Nanobody substitutions against a gamma-glutamylcyclotransferase

The target is gamma-glutamylcyclotransferase from Thermosynechococcus, possibly a single domain of it. The site consists mainly of helices and loops, with hydrophobic side chains flanked by polar and charged ones. All structures and binding effects described here are computed, not measured.

Target sequence: MTPLRLFVYGTLKPGYPPHDLFCRPWLSAHQAALVRGRLYHLPMGYPGLTAEDGWVQGELLLFDDPPSSLLAQLDAFEGYNPHLSPEVNAYERQEVSVYDLTHQPLGTAWAYIMRLERVRQVNGEWLPEGVWNGPIDLRA

Starting nanobody, numbered sequentially rather than by an antibody scheme: QLQLVESGGGLVQAGGSLRLSCTASGSPENWGWFRQGPGKEREFVAVISFEEGSTYYVDSVKGRFTISRDNAKNTLYLQMNSLKSEDTAVYYCAAVDIYDFKLFYWGKGTRVTVSS

Predicted starting complex, target first:
Amino acid sequence: MTPLRLFVYGTLKPGYPPHDLFCRPWLSAHQAALVRGRLYHLPMGYPGLTAEDGWVQGELLLFDDPPSSLLAQLDAFEGYNPHLSPEVNAYERQEVSVYDLTHQPLGTAWAYIMRLERVRQVNGEWLPEGVWNGPIDLRA
Amino acid sequence: QLQLVESGGGLVQAGGSLRLSCTASGSPENWGWFRQGPGKEREFVAVISFEEGSTYYVDSVKGRFTISRDNAKNTLYLQMNSLKSEDTAVYYCAAVDIYDFKLFYWGKGTRVTVSS
């Protein structure tokens, strides 16, 4: 299958159970990485990444030979249906440029982007450091 | 809201076997086992996809533990054989409920103690 590159910044990061449930079985490698945007903590207990000026740190996940169903499973988990309009979807899956921690390019990866309008609707709290470390009770 | 209830924990001698069960109030897509040993962080043990052929295990339990599910009973199992003292932990099942986007759920756990 075609290799998959995914940038994650929330509960799909290593160390969170959704990562182990969706990603870990197929993961080939991962590294800390940066993308352009802003990061918000949402009252629902997970973050949103917007396409704004700024830097956000997360993890670049590499899957050399994932099952063909993996991306569809991730879309469902993230509330992205490519057949619905963006205003219905919780997140939109988009390709983004990815950088290492010294700001050198690492190519592109998929990322789940939240519209700024939705962040505002749910009263998201901007994380100026661009890093999300969810609280321990997030693991309900 | 998905409810998960574990059972089957207990005291067992090293080399012995134990079978854990986890009953769900719904039909999870991905469903797995985690454990937390004394003084340790919670760690991943095994996961099974909706299709029973797709399983994955942490290296320390491969060949000794078997995960399975009975979709008709909404029940997840962990068969643990050749138990070692390092397997002593509270075992939690966990699942993703895609109807509650971005959320995952734990059971309350079942304690397994492996005596030397």

Initially, binder N30, F34, V47 and V96 gather around target L21 and F22. Binder F104 and W106 rest against target P17, and binder K102 forms a salt bridge with target E78.

1. Under G32A and A95K, predicted affinity falls sharply from that of the starting design. Both original residues only graze target L21, and the mutant cannot be placed reliably. There may be little room for larger side chains here, though neither substitution is tested alone.

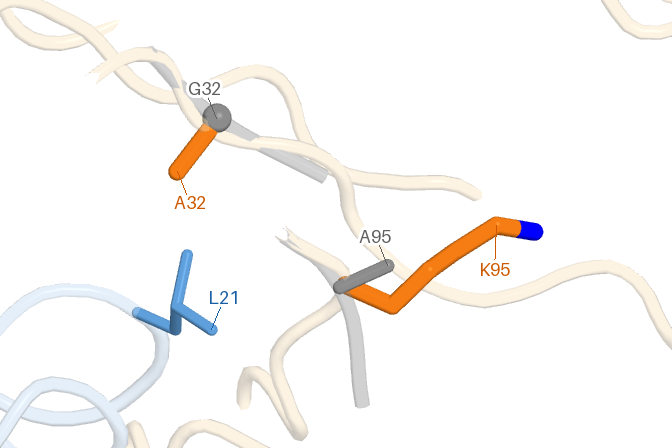
G32A and A95K are overlaid on the earlier pose near L21, with old side chains gray, new ones orange and the target blue. The close-ups each come from a single predicted structure, whose polar contacts are dashed; a bond that most other predictions lack is treated as absent in the text.

2. N30K is a predicted loss for binding. The asparagine hydrogen-bonds to the backbone of target L21 and lies against F22, while the mutant has no dependable pose. A charge probably suits this hydrophobic patch poorly.

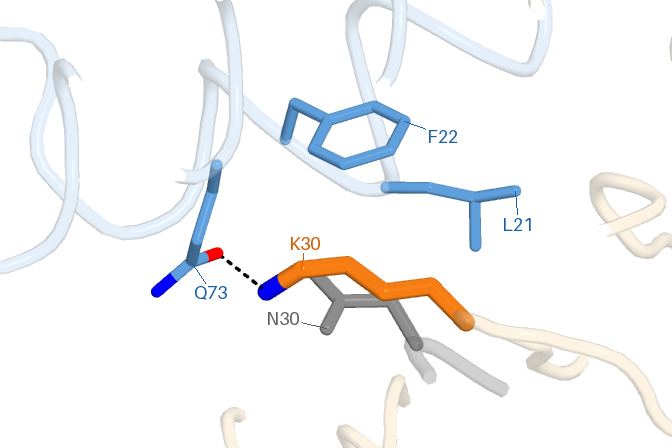
N30K is shown with target L21, F22 and Q73.

3. For V47Y with L103Y, computed affinity is down. Binder V47 sits against target L21, and binder L103 just brushes target F77. Crowding by a tyrosine is plausible, but the mutant's placement is too uncertain to show it.

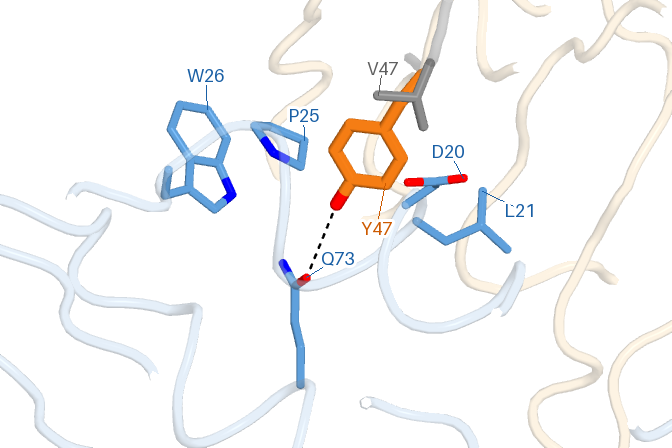
V47Y is shown with target D20, L21, P25 and W26.

4. If V96W is tested, it is expected to come out far behind the best design so far. The valine nestles against target F22 and F77, where a bulky indole probably cannot fit. No convincing pose emerges.

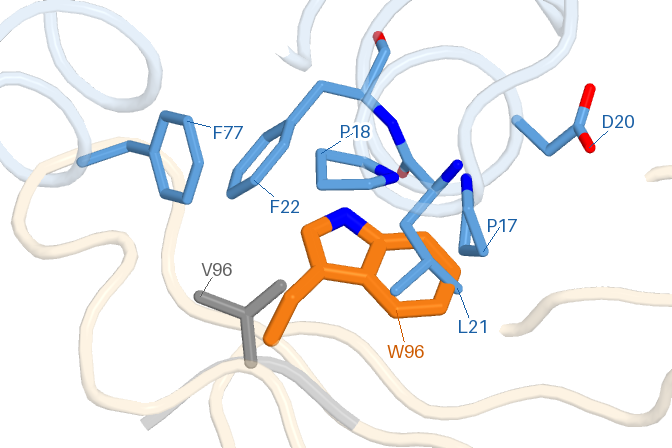
V96W is overlaid on the earlier pose near target L21, F22 and F77.

5. Modelling suggests that Y56S with F101W hinders recognition of the target. The serine keeps target P25 but loses R24, while the tryptophan extends from target G79 to Y46, A90 and Y91. Binder N30 and I98 also gain contacts, with target Q73 and A76 respectively. Losing the tyrosine may outweigh these additions, or the tryptophan may itself be unfavorable.

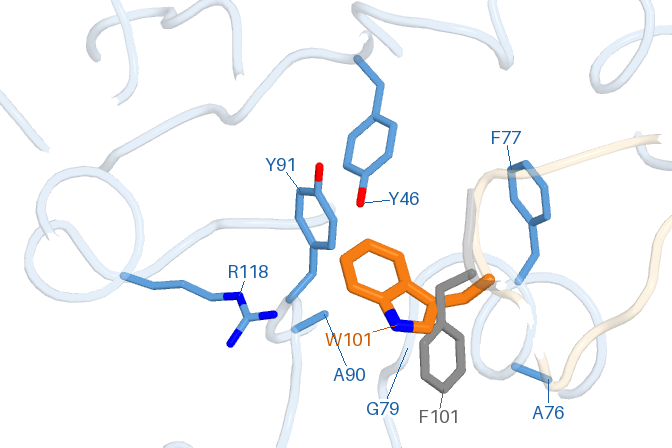
F101W is shown with target Y46, G79, A90 and Y91.

6. Under A95Q and F104S, predicted affinity drops steeply, and the binding geometry becomes uncertain. Serine removes a ring that lay against target P17 and P18, while glutamine adds polar bulk near target L21. Either could be responsible.

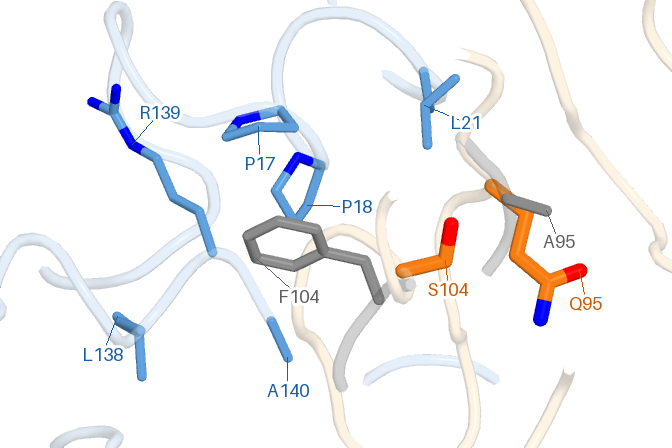
F104S and A95Q are overlaid on the earlier pose near target P17, P18 and L21.

7. K102H is a loss for modelled binding. Histidine retains the packing against target Y46, E78 and Y91 and the backbone hydrogen bond with F77. However, the salt bridge to E78 becomes a hydrogen bond, and binder N30 loses contact with target F22. A full positive charge appears useful here.

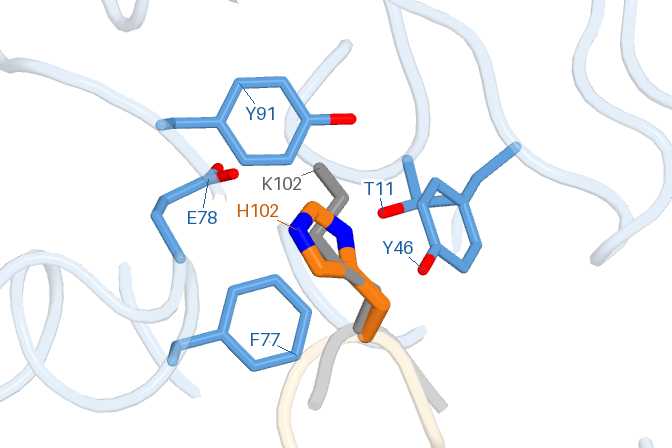
K102H is shown with target Y46, F77, E78 and Y91.

8. For N30L, computed affinity is up by a wide margin. Leucine gives up the hydrogen bond to the target backbone and lies against both L21 and F22. Binder I98 also gains target F22, and binder F101 gains target Y46 and E78. Covering the hydrophobic patch seems worth more than the polar bond. This mutant replaces the start as the best design so far.

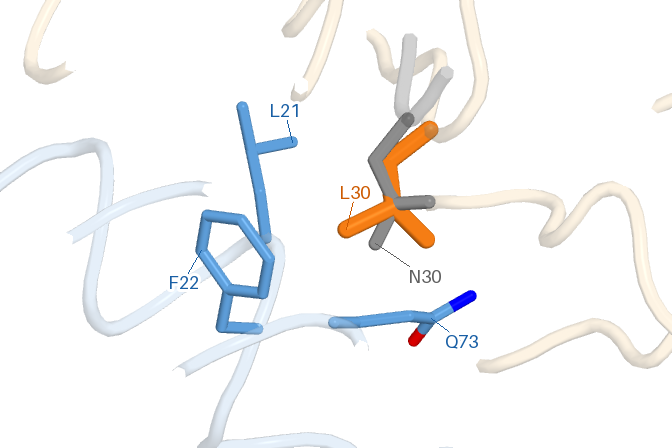
N30L is shown with target L21, F22 and Q73.

9. A mutant with S49N and F101P is expected to finish ahead of the best design so far. Binder position 49, previously without a steady partner, now hydrogen-bonds to target Q73, and binder E52 engages target P67 and S69. Proline keeps only target G79, giving up Y46, E78, A90 and Y91. The new polar bonds or a stiffer loop could explain the gain, and both substitutions are carried forward.

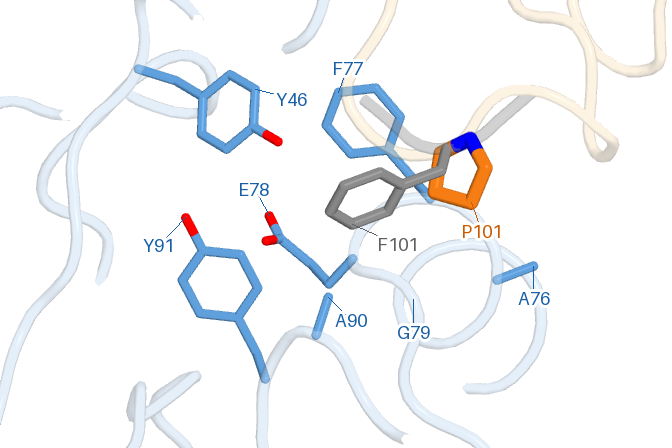
F101P is shown with target Y46, E78, G79, A90 and Y91.

10. Modelling suggests that V47F severely hinders recognition. Valine fits against target L21, whereas the mutant finds no reliable placement. As with the earlier tyrosine, an aromatic ring is probably too large.

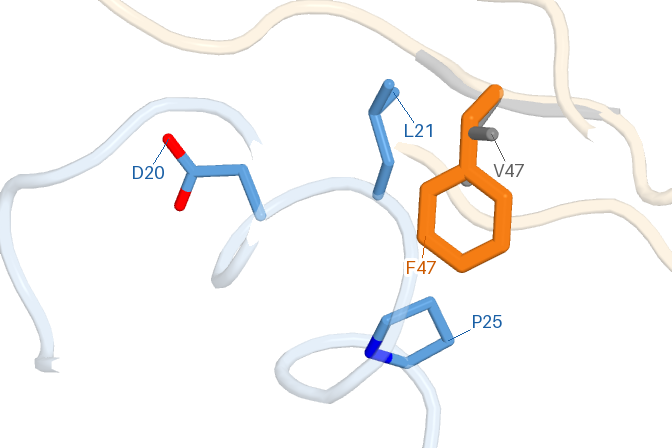
V47F is overlaid on the earlier pose near target D20, L21 and P25.

11. Under V47I and Y56W, predicted affinity moves far downward. The substitutions enlarge residues already touching the target, at L21 and at R24 and P25 respectively. Either may overfill its space, but there is no trustworthy pose to tell which.

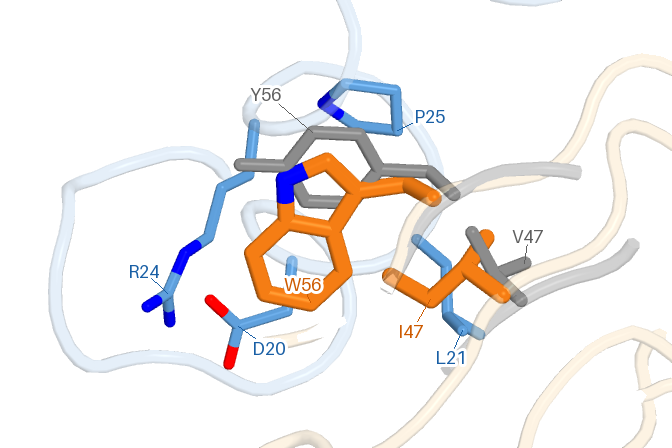
Y56W and V47I are overlaid on the earlier pose near target L21, R24 and P25.

12. E51N with F104Y is a large predicted loss for binding. Binder position 51 loses its glancing contact with target S69 and Q73, and the tyrosine keeps target P17 and P18 but not L21. The binder shifts, and its E29 loses a hydrogen bond to target Q73. Neither substitution can be singled out.

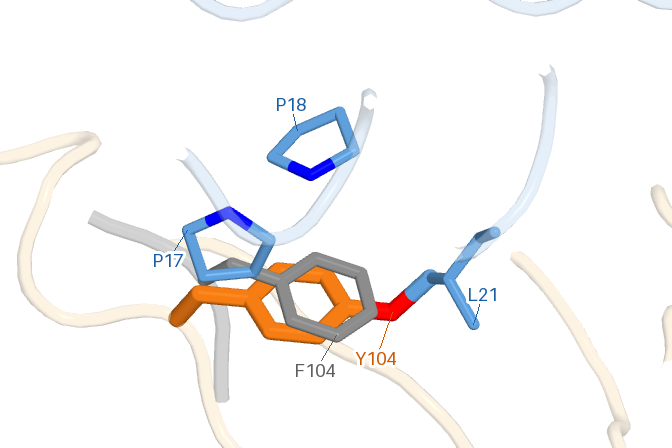
F104Y is shown with target P17, P18 and L21, with the old binder overlaid on the new pose.

13. For L30W, computed affinity is sharply down. Tryptophan keeps target F22 but trades L21 for Q73. Binder E29 loses its bond to Q73, although binder K102 gains packing against target F77. Hydrophobicity alone seems insufficient at position 30, where leucine's size and shape probably matter too.

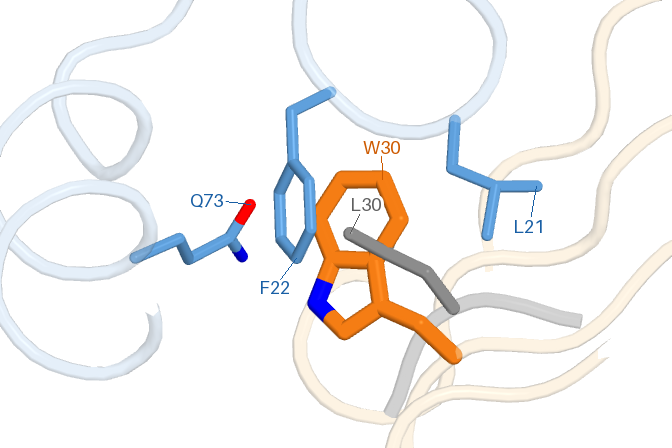
L30W is shown with target L21, F22 and Q73.

14. If W31M and D100K are tested together, they are predicted to beat the best design so far. Neither position touches the target steadily, before or after. Binder I98 gains target A76 while binder E29 loses its bond to target Q73, so the contacts offer no clear explanation. Both substitutions are kept.

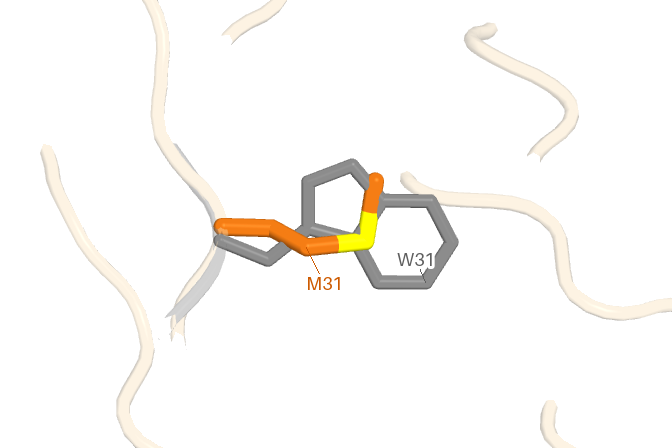
W31M is shown with no target residue near enough to draw.

15. Modelling suggests that F50M with E51I weakens recognition. Binder position 50 has no steady contact either way, but isoleucine cannot make the hydrogen bond that E51 now forms with target Q73. Binder N49 and E52 also lose their bonds to target Q73 and S69, so disruption of this polar cluster is a likely cause.

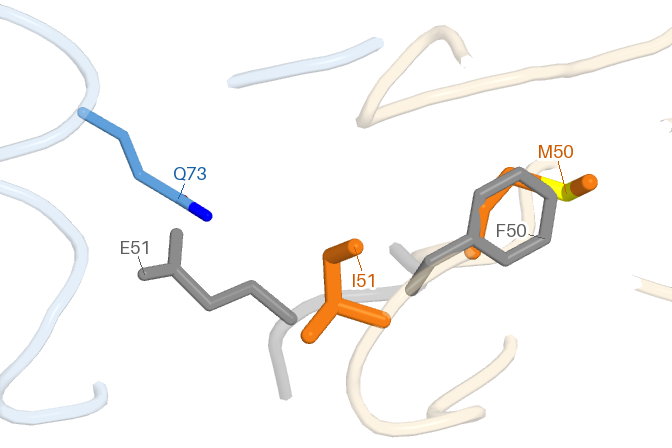
E51I and F50M are shown with target Q73.

16. Under S54M and F104Y, predicted affinity moves downward. Methionine adds target P25 to the existing W26 contact. Tyrosine keeps target P17 and P18, reaches T11 and L138, and hydrogen-bonds to the I136 backbone. However, both it and binder L30 lose target L21, which may cost more than the new contacts supply.

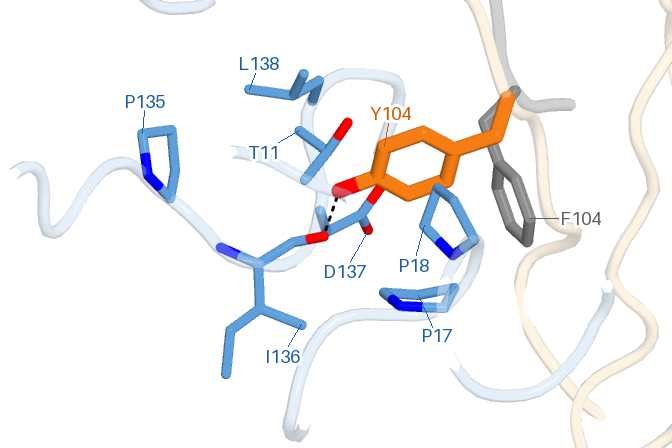
F104Y is shown with target T11, P17, P18, I136 and L138.

17. Y105F is predicted to be roughly binding-neutral and is not kept. Neither ring contacts the target steadily, so the hydroxyl probably contributes little.

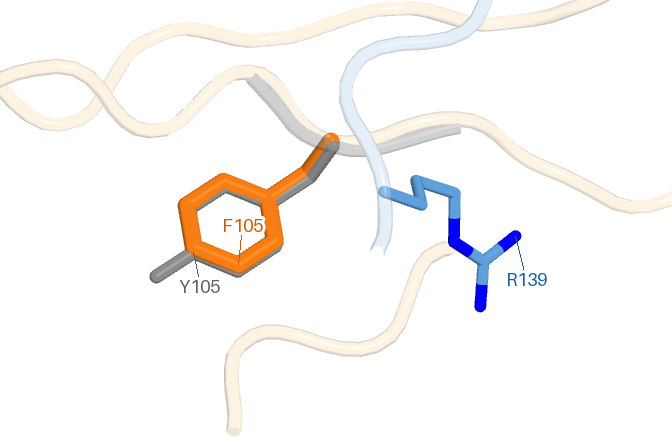
Y105F is shown with target R139.

The best design overall is mutant 14, carrying N30L, W31M, S49N, D100K and F101P. It is predicted to bind far better than the start, with a confidently modelled interface.

Final sequence: QLQLVESGGGLVQAGGSLRLSCTASGSPELMGWFRQGPGKEREFVAVINFEEGSTYYVDSVKGRFTISRDNAKNTLYLQMNSLKSEDTAVYYCAAVDIYKPKLFYWGKGTRVTVSS

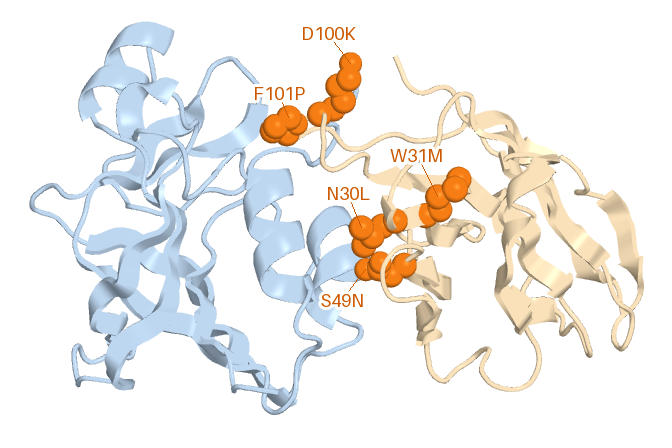
The final complex is shown with the target pale blue, the binder pale orange and side chains that differ from the start as orange spheres.

The predictions favor closely fitted hydrophobic cover over target L21, F22 and F77, with leucine at binder position 30 and compact valines at 47 and 96. Around these, binder F34, F44, Y56, F104 and W106 lay aromatic rings along the target from P17 to P25. Mutants replacing Y56 or F104 all fare worse, though each carries a second substitution, and the other three rings are untested.

At the polar edges, the predictions favor lysine at binder position 102, opposite target E78. Less certainly, they favor hydrogen-bonding side chains at 49, 51 and 52, facing target Q73 and S69. Binder position 101 does not appear to need a large ring. They disfavor lysine or tryptophan at 30, aromatic bulk at 47 or 96, and peripheral contacts gained at the expense of target L21.